# Fitting a minibinder to integration host factor subunit beta

A tyrosine sits on a short loop of integration host factor subunit beta, part of a bacterial DNA-bending protein. The loop joins a helix to a strand, and together they formed the site for an 88-residue minibinder. All structures here were predicted, and all outcomes came from scoring their interfaces, with nothing measured.

Target: MTKADIVDRVAEGTGLTKIETEAVIEGFISTVISMLKEGYGIEIRGFGSFRVKKKKPRIARNPKTGQQVYVPEHYVPTFKFSKDFKQIVDKGMKLGKPAEKSVE

Starting binder: SDGIDDLDLKKMEGLARAIMKVAKGSLSESEVAKELKKAAEDEALGRAMAHFLEFLVKKYPNNERLKRLHKEILEAVAEAERRRRAAQ

In silico complex, binder last:
Amino acid sequence: MTKADIVDRVAEGTGLTKIETEAVIEGFISTVISMLKEGYGIEIRGFGSFRVKKKKPRIARNPKTGQQVYVPEHYVPTFKFSKDFKQIVDKGMKLGKPAEKSVE
Amino acid sequence: SDGIDDLDLKKMEGLARAIMKVAKGSLSESEVAKELKKAAEDEALGRAMAHFLEFLVKKYPNNERLKRLHKEILEAVAEAERRRRAAQ
């Protein structure tokens, strides 16, 4: 499933054109990135939470050579699924049994 | 916790749809500006809509309606932030 497939499916339900729908979807993605870049965490109820974690500088060891390697301070984006999201997916996968046979 | 804001996706979707209709001239700019002012009272939604409009202005640089809405949300977010600080 591609971005274009998602755009097509969403456009069917919104009354927007496909071009407008794509702009909205791209704008949402850009918004999440921008908010995280500015240090804001985001929670979307029923979906999940985006956070930025700070990684402290440290000296690690290359497991192959034994050499010490400096890992500088950096930031990483993280995502945590909501409980509702996990439950919906689990339920859906369990109902994904073979198609029900026809019954008259 | 700290820096985590609850983003109401349903409200964001409704505003995004309305903004696109303003961009093509099919919905009242002044009515959507009023909704953006209300949205700015919610810190997460206000910031999200400001970034969303910033994206749209960059994507459609000749659309004056979008530029005006972007200015409106920036002013509304700034005003709401000032009121939150004053209430501390």

The starting binder laid a short strand beside the target's strand and set its first and third helices against the target's helix. Each round tested one replacement on the reference, meaning the best design so far.

## Round 1: D2K

D2K, in the binder's opening loop, came out ahead in the prediction. Asp2 had no consistent partner, whereas Lys2 made a backbone hydrogen bond with target Gly41, taking over from binder Gly3. Binder Ile4 now paired with the backbone of target Gly41 and Glu43 and rested against Met35. The benefit may have come from this shifted strand pairing, and Lys2 was kept.

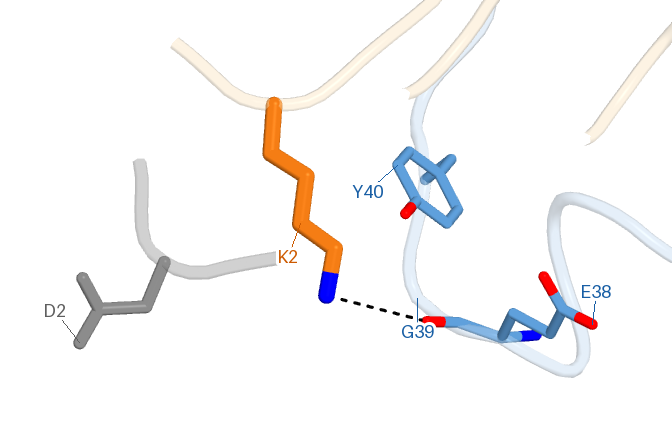
D2K near target Glu38, Gly39 and Tyr40, with the old binder overlaid on the new pose (old side chain gray, new orange, target residues blue). These views use one predicted model apiece and draw its polar contacts as dashes; the text follows the consensus of the predictions, so the two can differ.

## Round 2: I4E

I4E, in the binder's strand, was predicted to destabilize the complex. Ile4 had touched target Met35 and Ile42, but Glu4 kept neither those contacts nor its backbone bonds. A charged side chain probably suited these hydrophobic neighbors poorly. The reference stood.

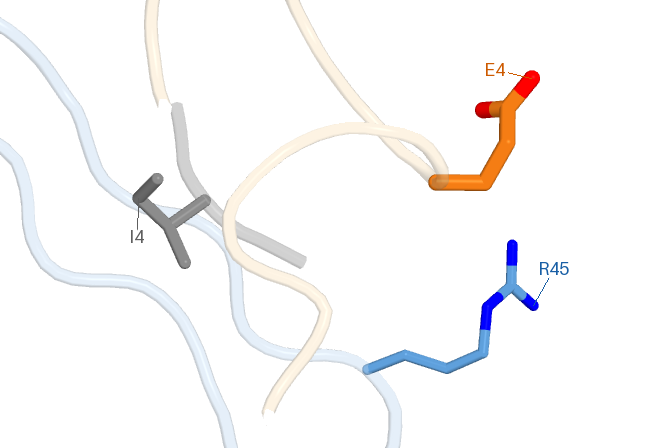
I4E and target Arg45, with the old binder overlaid on the new pose.

## Round 3: I4W

I4W gave a poorer predicted binder and was dropped. Trp4 still reached target Met35 and lay against Gly41, but lost the Ile42 contact and the backbone bonds. Hydrophobicity alone was apparently insufficient, perhaps because the large ring disturbed the pairing.

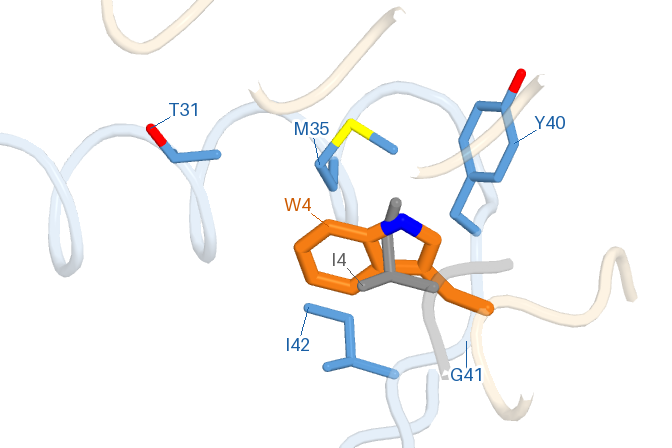
I4W among target Met35, Tyr40, Gly41 and Ile42.

## Round 4: I4V

I4V was inferior by the score. Only one carbon smaller than isoleucine, Val4 merely grazed target Gly41 and Arg51, without the backbone bonds. Ile4 stayed, seemingly the best match in size and shape among the residues tried.

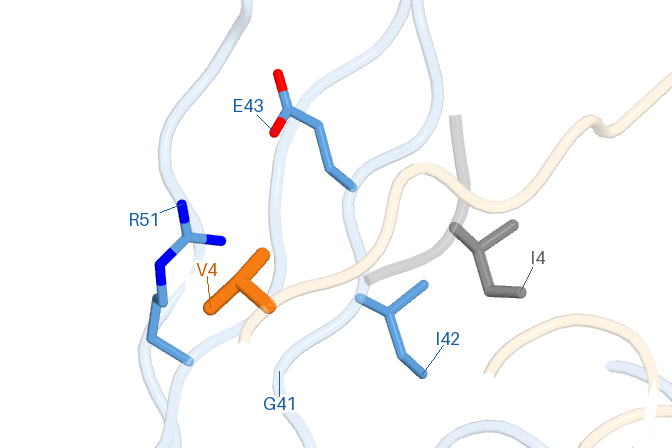
I4V near target Gly41, Ile42, Glu43 and Arg51, with the old binder overlaid on the new pose.

## Round 5: D6E

D6E, farther along the strand, left predicted binding about level and was not kept. Glu6 preserved the salt bridge to target Arg45 but gave up aspartate's packing on Ile44 and Arg45 and its hydrogen bond to the Arg45 backbone. The strand pairing shifted too, possibly offsetting those losses.

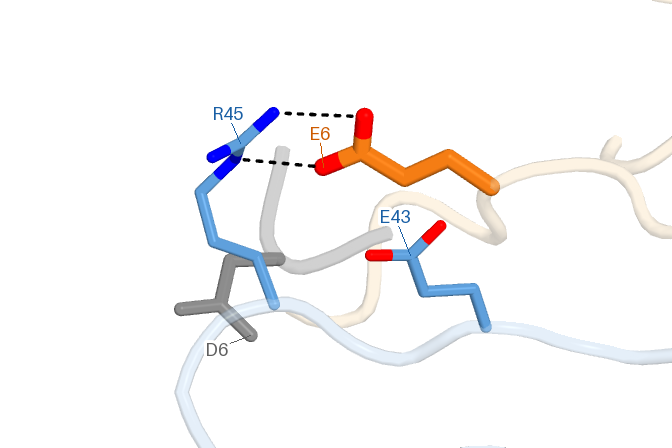
D6E beside target Glu43 and Arg45, with the old binder overlaid on the new pose.

## Round 6: F52W

F52W, in the binder's third helix, came out far behind in the prediction and was discarded. Phe52 had lain against target Val24 and Gly27. The variant could not be placed reliably on the target, so no contacts were available to explain the result.

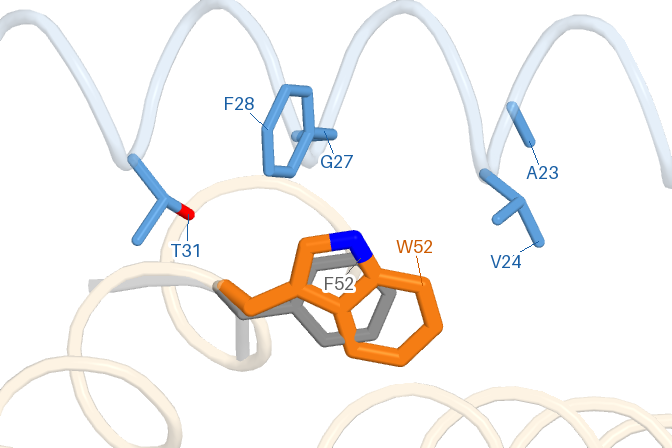
F52W with target Val24, Gly27, Phe28 and Thr31.

## Round 7: D5L

D5L, in the strand, was predicted to boost binding greatly. Asp5 had only brushed target Glu43. Leu5 settled against target Met35 and Ile42 and paired with the backbone of Gly41 and Glu43, taking over the role of binder Ile4. Swapping an acid near a glutamate for a side chain that could cover hydrophobic surface plausibly explained the gain. This became the reference.

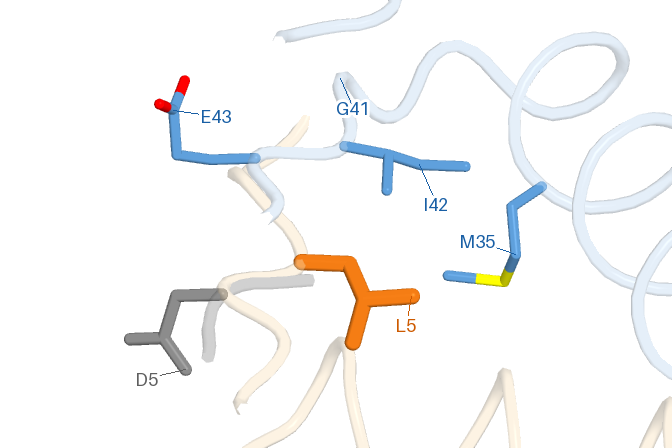
D5L among target Met35, Gly41, Ile42 and Glu43.

## Round 8: F55H

F55H, in the third helix, tied with the reference in the prediction. His55 covered target Glu26, Gly27 and Ser30 as phenylalanine had, suggesting that either flat ring could lie over the space a glycine leaves on a helix. Phe55 remained.

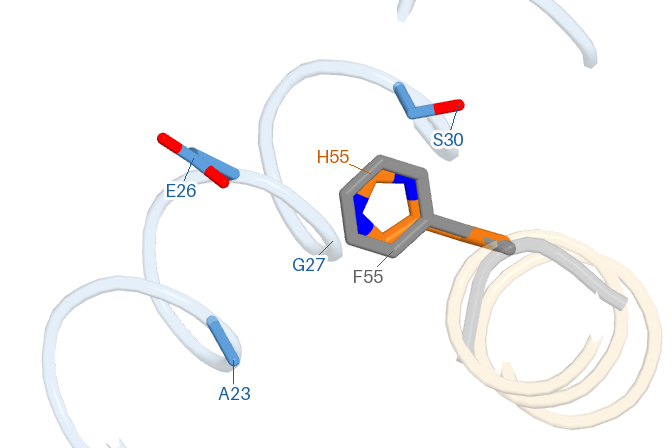
F55H against target Glu26, Gly27 and Ser30.

## Round 9: A44F

A44F, earlier in that helix, made a far poorer predicted binder. Both residues touched target Tyr40, but with Phe44 present, binder Ala48 lost its contact with target Met35. The added bulk may have propped the helix away, though the contacts hardly explained so large a drop. Ala44 stayed.

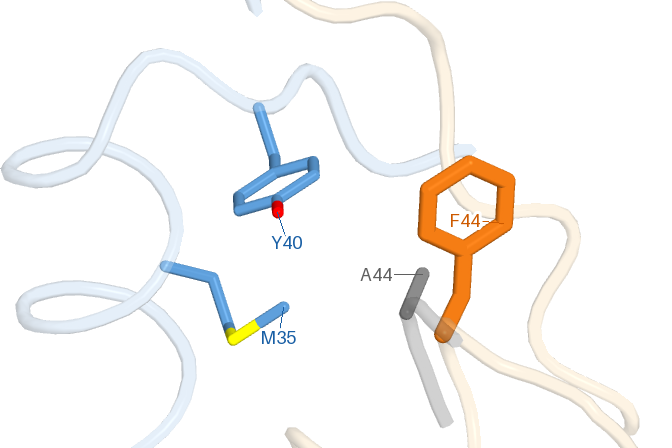
A44F beside target Met35 and Tyr40.

## Round 10: R47H

R47H, also in the third helix, made little difference to the score and was set aside. Arg47 had leaned on target Met35 and Tyr40. His47 lost the methionine but kept the tyrosine and hydrogen-bonded to it, apparently an even trade.

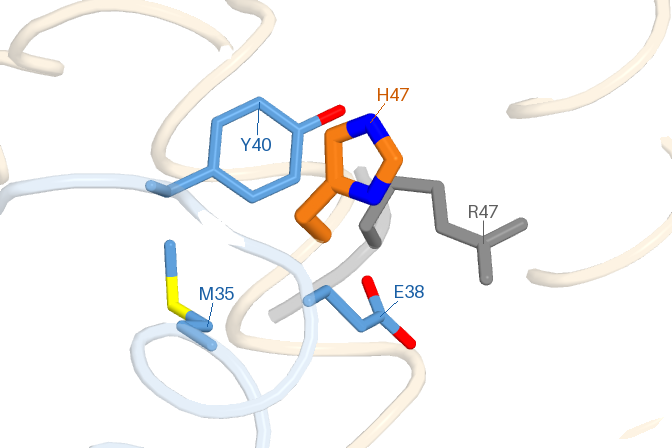
R47H near target Met35, Glu38 and Tyr40.

## Round 11: E13F

E13F, in the binder's first helix, was predicted to stabilize the complex. Glu13 had scarcely reached target Thr14, whereas Phe13 nestled against Val24 and Phe28, probably extending the hydrophobic center of the interface. Binder Leu9 also gained contact with target Phe28, and binder Leu5 traded target Ile42 for Tyr40. Phe13 joined the reference.

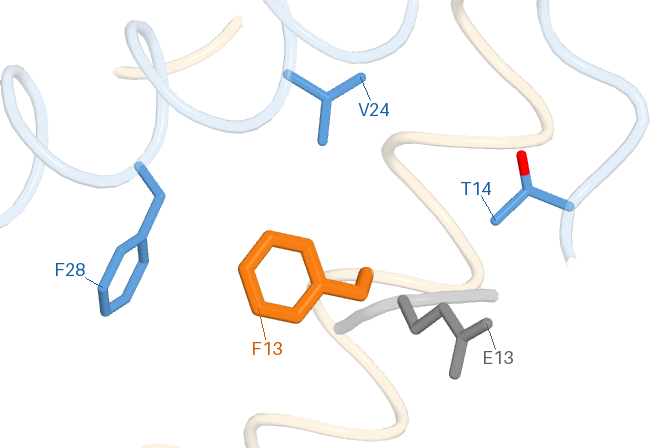
E13F with target Thr14, Val24 and Phe28.

## Round 12: E43Y

With E43Y, in the third helix, predicted binding held steady. Glu43 had only skimmed target Tyr40, while Tyr43 packed against it and formed a hydrogen bond. Binder Arg47 also gained a salt bridge to target Glu38. Why these additions brought no benefit was unclear, and Glu43 remained.

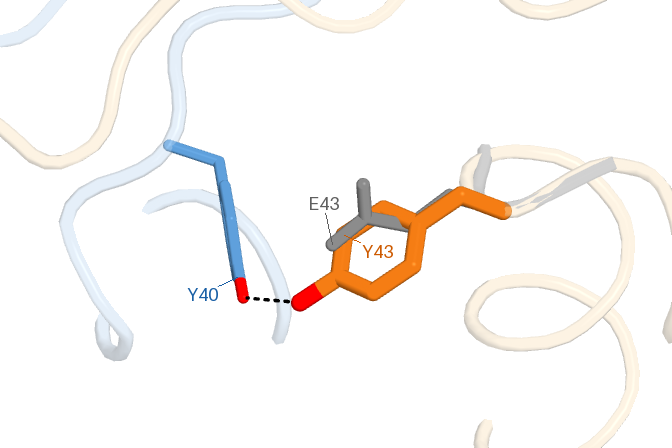
E43Y beside target Tyr40.

## Round 13: F55L

F55L was predicted to diminish binding sharply and was rejected. Where the ring had covered target Glu26, Gly27 and Ser30, Leu55 made only glancing contact with the last two. Binder Met20 lost target Leu16 and Val24, and the backbone of binder Phe52 lost its hydrogen bond to target Thr31. Since histidine had been tolerated, flatness seemed to matter more here than hydrophobicity.

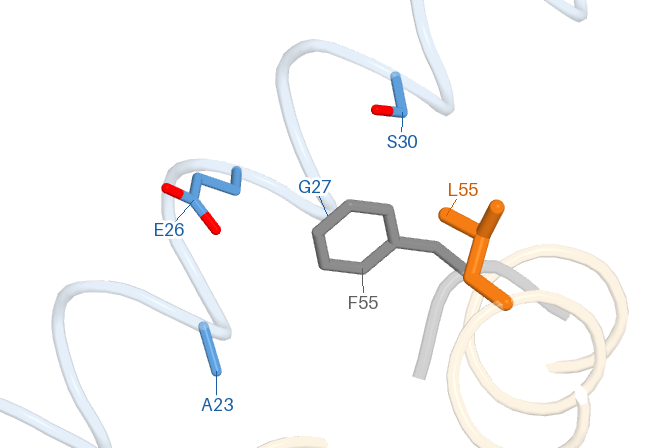
F55L against target Glu26, Gly27 and Ser30.

## Round 14: H51K

H51K, in the third helix, came out even in the prediction. Lys51 kept histidine's contacts with target Thr31 and Ser34 and replaced its hydrogen bond to Glu38 with a salt bridge. Either polar partner appeared to satisfy that glutamate, and the reference kept His51.

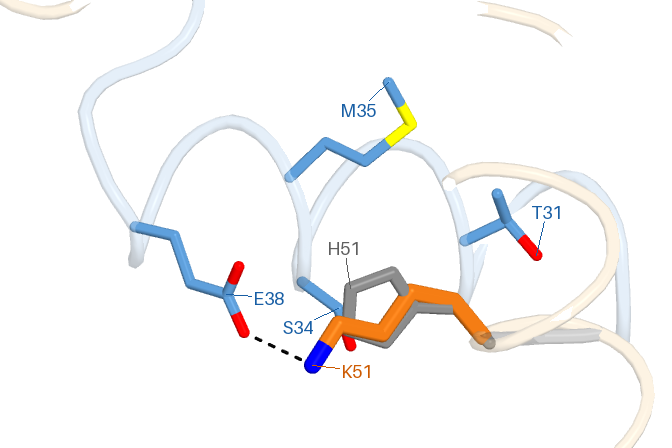
H51K among target Thr31, Ser34 and Glu38.

## Round 15: F52W

F52W, now on a reference carrying Leu5 and Phe13, was inferior by the score. Trp52 retained the contacts with target Val24 and Gly27 and added Phe28, but binder Met20 lost its packing on target Leu16 and Val24. The larger ring may have disturbed the seating of the first helix. Phe52 stayed.

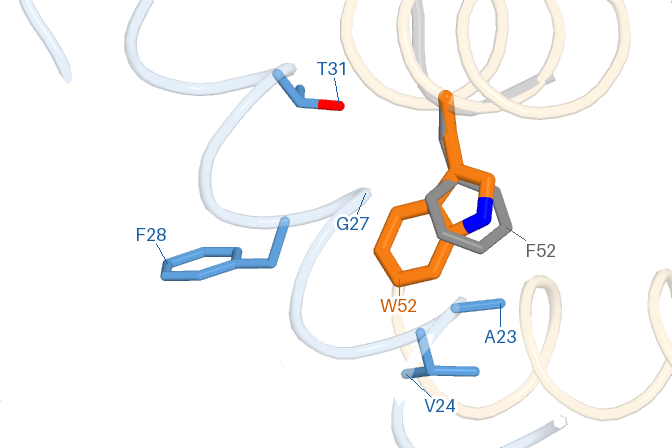
F52W with target Val24, Gly27, Phe28 and Thr31.

## Round 16: K24T

K24T, in the first helix, yielded a comparable predicted binder and was not adopted. Lys24 had formed a salt bridge with target Glu20, which the shorter Thr24 hardly reached. The bridge probably contributed little, as is common when water competes for both charges.

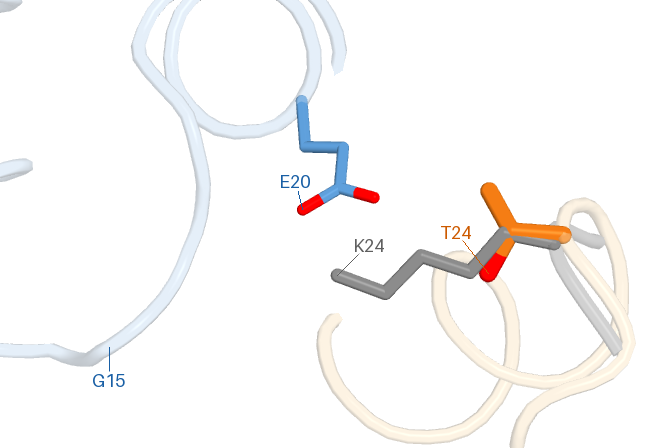
K24T near target Gly15 and Glu20.

## Round 17: D6L

D6L left the predicted stability of the complex essentially unchanged. In this reference Asp6 only grazed target Glu43, and Leu6 rested more fully against it. With a charged neighbor, leucine presumably had little hydrophobic surface to bury. Asp6 was retained.

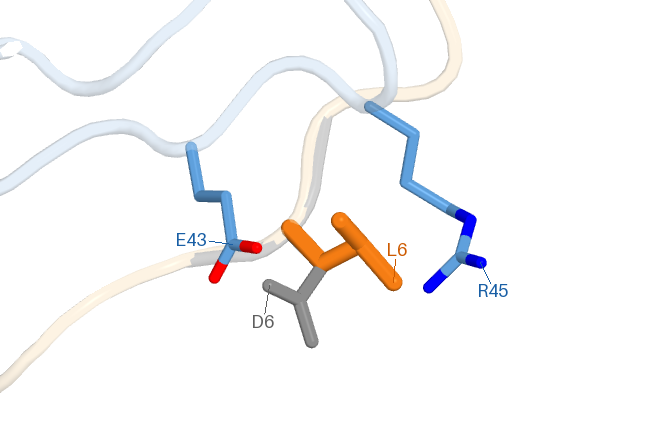
D6L beside target Glu43 and Arg45.

## Round 18: K59L

K59L, at the end of the third helix, scored on a par with the reference. Leu59 lost lysine's salt bridge to target Glu26 and most of its contact with Ala23, suggesting that this charge pair was also dispensable. The reference was unchanged.

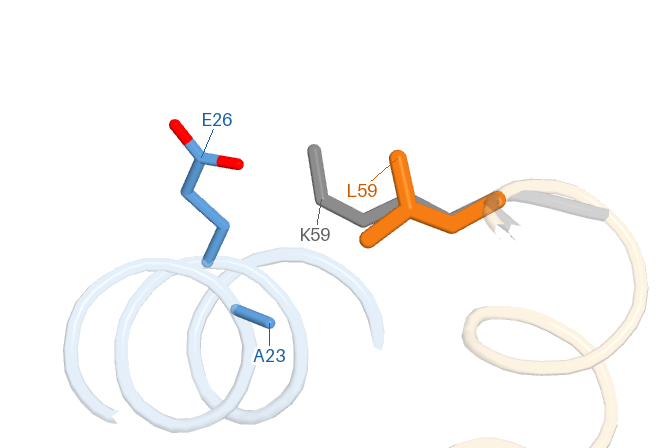
K59L near target Ala23 and Glu26.

## Round 19: L5R

L5R, in the strand, fell behind in the prediction and was dropped. Arg5 kept the backbone bonds to target Gly41 and Glu43 but lost leucine's contact with Tyr40. With both aspartate and arginine trailing leucine, this position seemed to need hydrophobic packing as well as strand pairing.

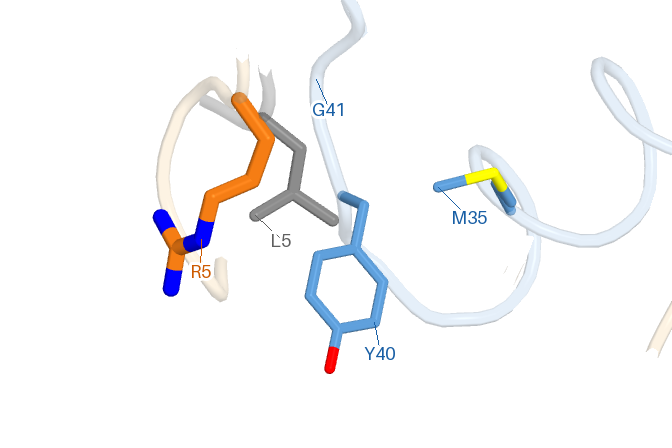
L5R with target Met35, Tyr40 and Gly41.

## The final design

The best design combined D2K, D5L and E13F. It came out far ahead of the start in the prediction, with a confidently modelled interface.

Final binder: SKGILDLDLKKMFGLARAIMKVAKGSLSESEVAKELKKAAEDEALGRAMAHFLEFLVKKYPNNERLKRLHKEILEAVAEAERRRRAAQ

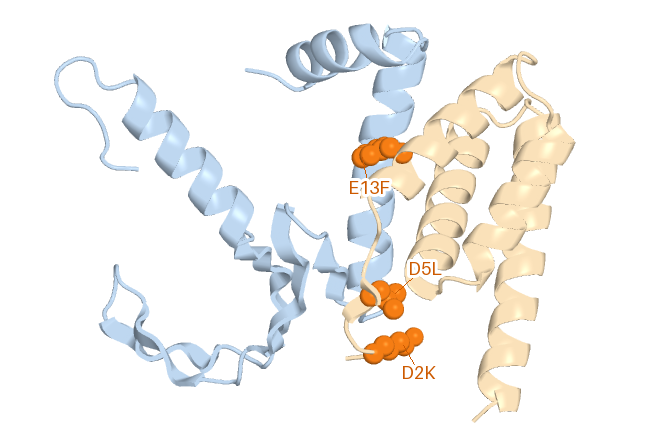
The final complex, with the target pale blue, the binder pale orange and the side chains that differ from the start as orange spheres.

## What this target wants from a binder

The predictions favored a binder strand paired with the backbone of target Gly41 and Glu43, carrying hydrophobic side chains near Met35, Tyr40 and Ile42. Isoleucine did best at binder position 4 and leucine at 5. Lysine beat aspartate at position 2, possibly through its effect on the pairing.

Along the target's helix, they favored rings: binder Phe13 on target Val24 and Phe28, binder Phe52 on target Val24 and Gly27, and phenylalanine or histidine at binder position 55 over target Gly27 and Ser30. Binder positions 6, 24, 43, 47, 51 and 59 tolerated the single replacements tried, even when a salt bridge came or went.

The choices to avoid, by these predictions, were a charge at binder position 4 or 5, valine or tryptophan at 4, a bulky ring at 44, tryptophan at 52, and leucine in place of the flat ring at 55.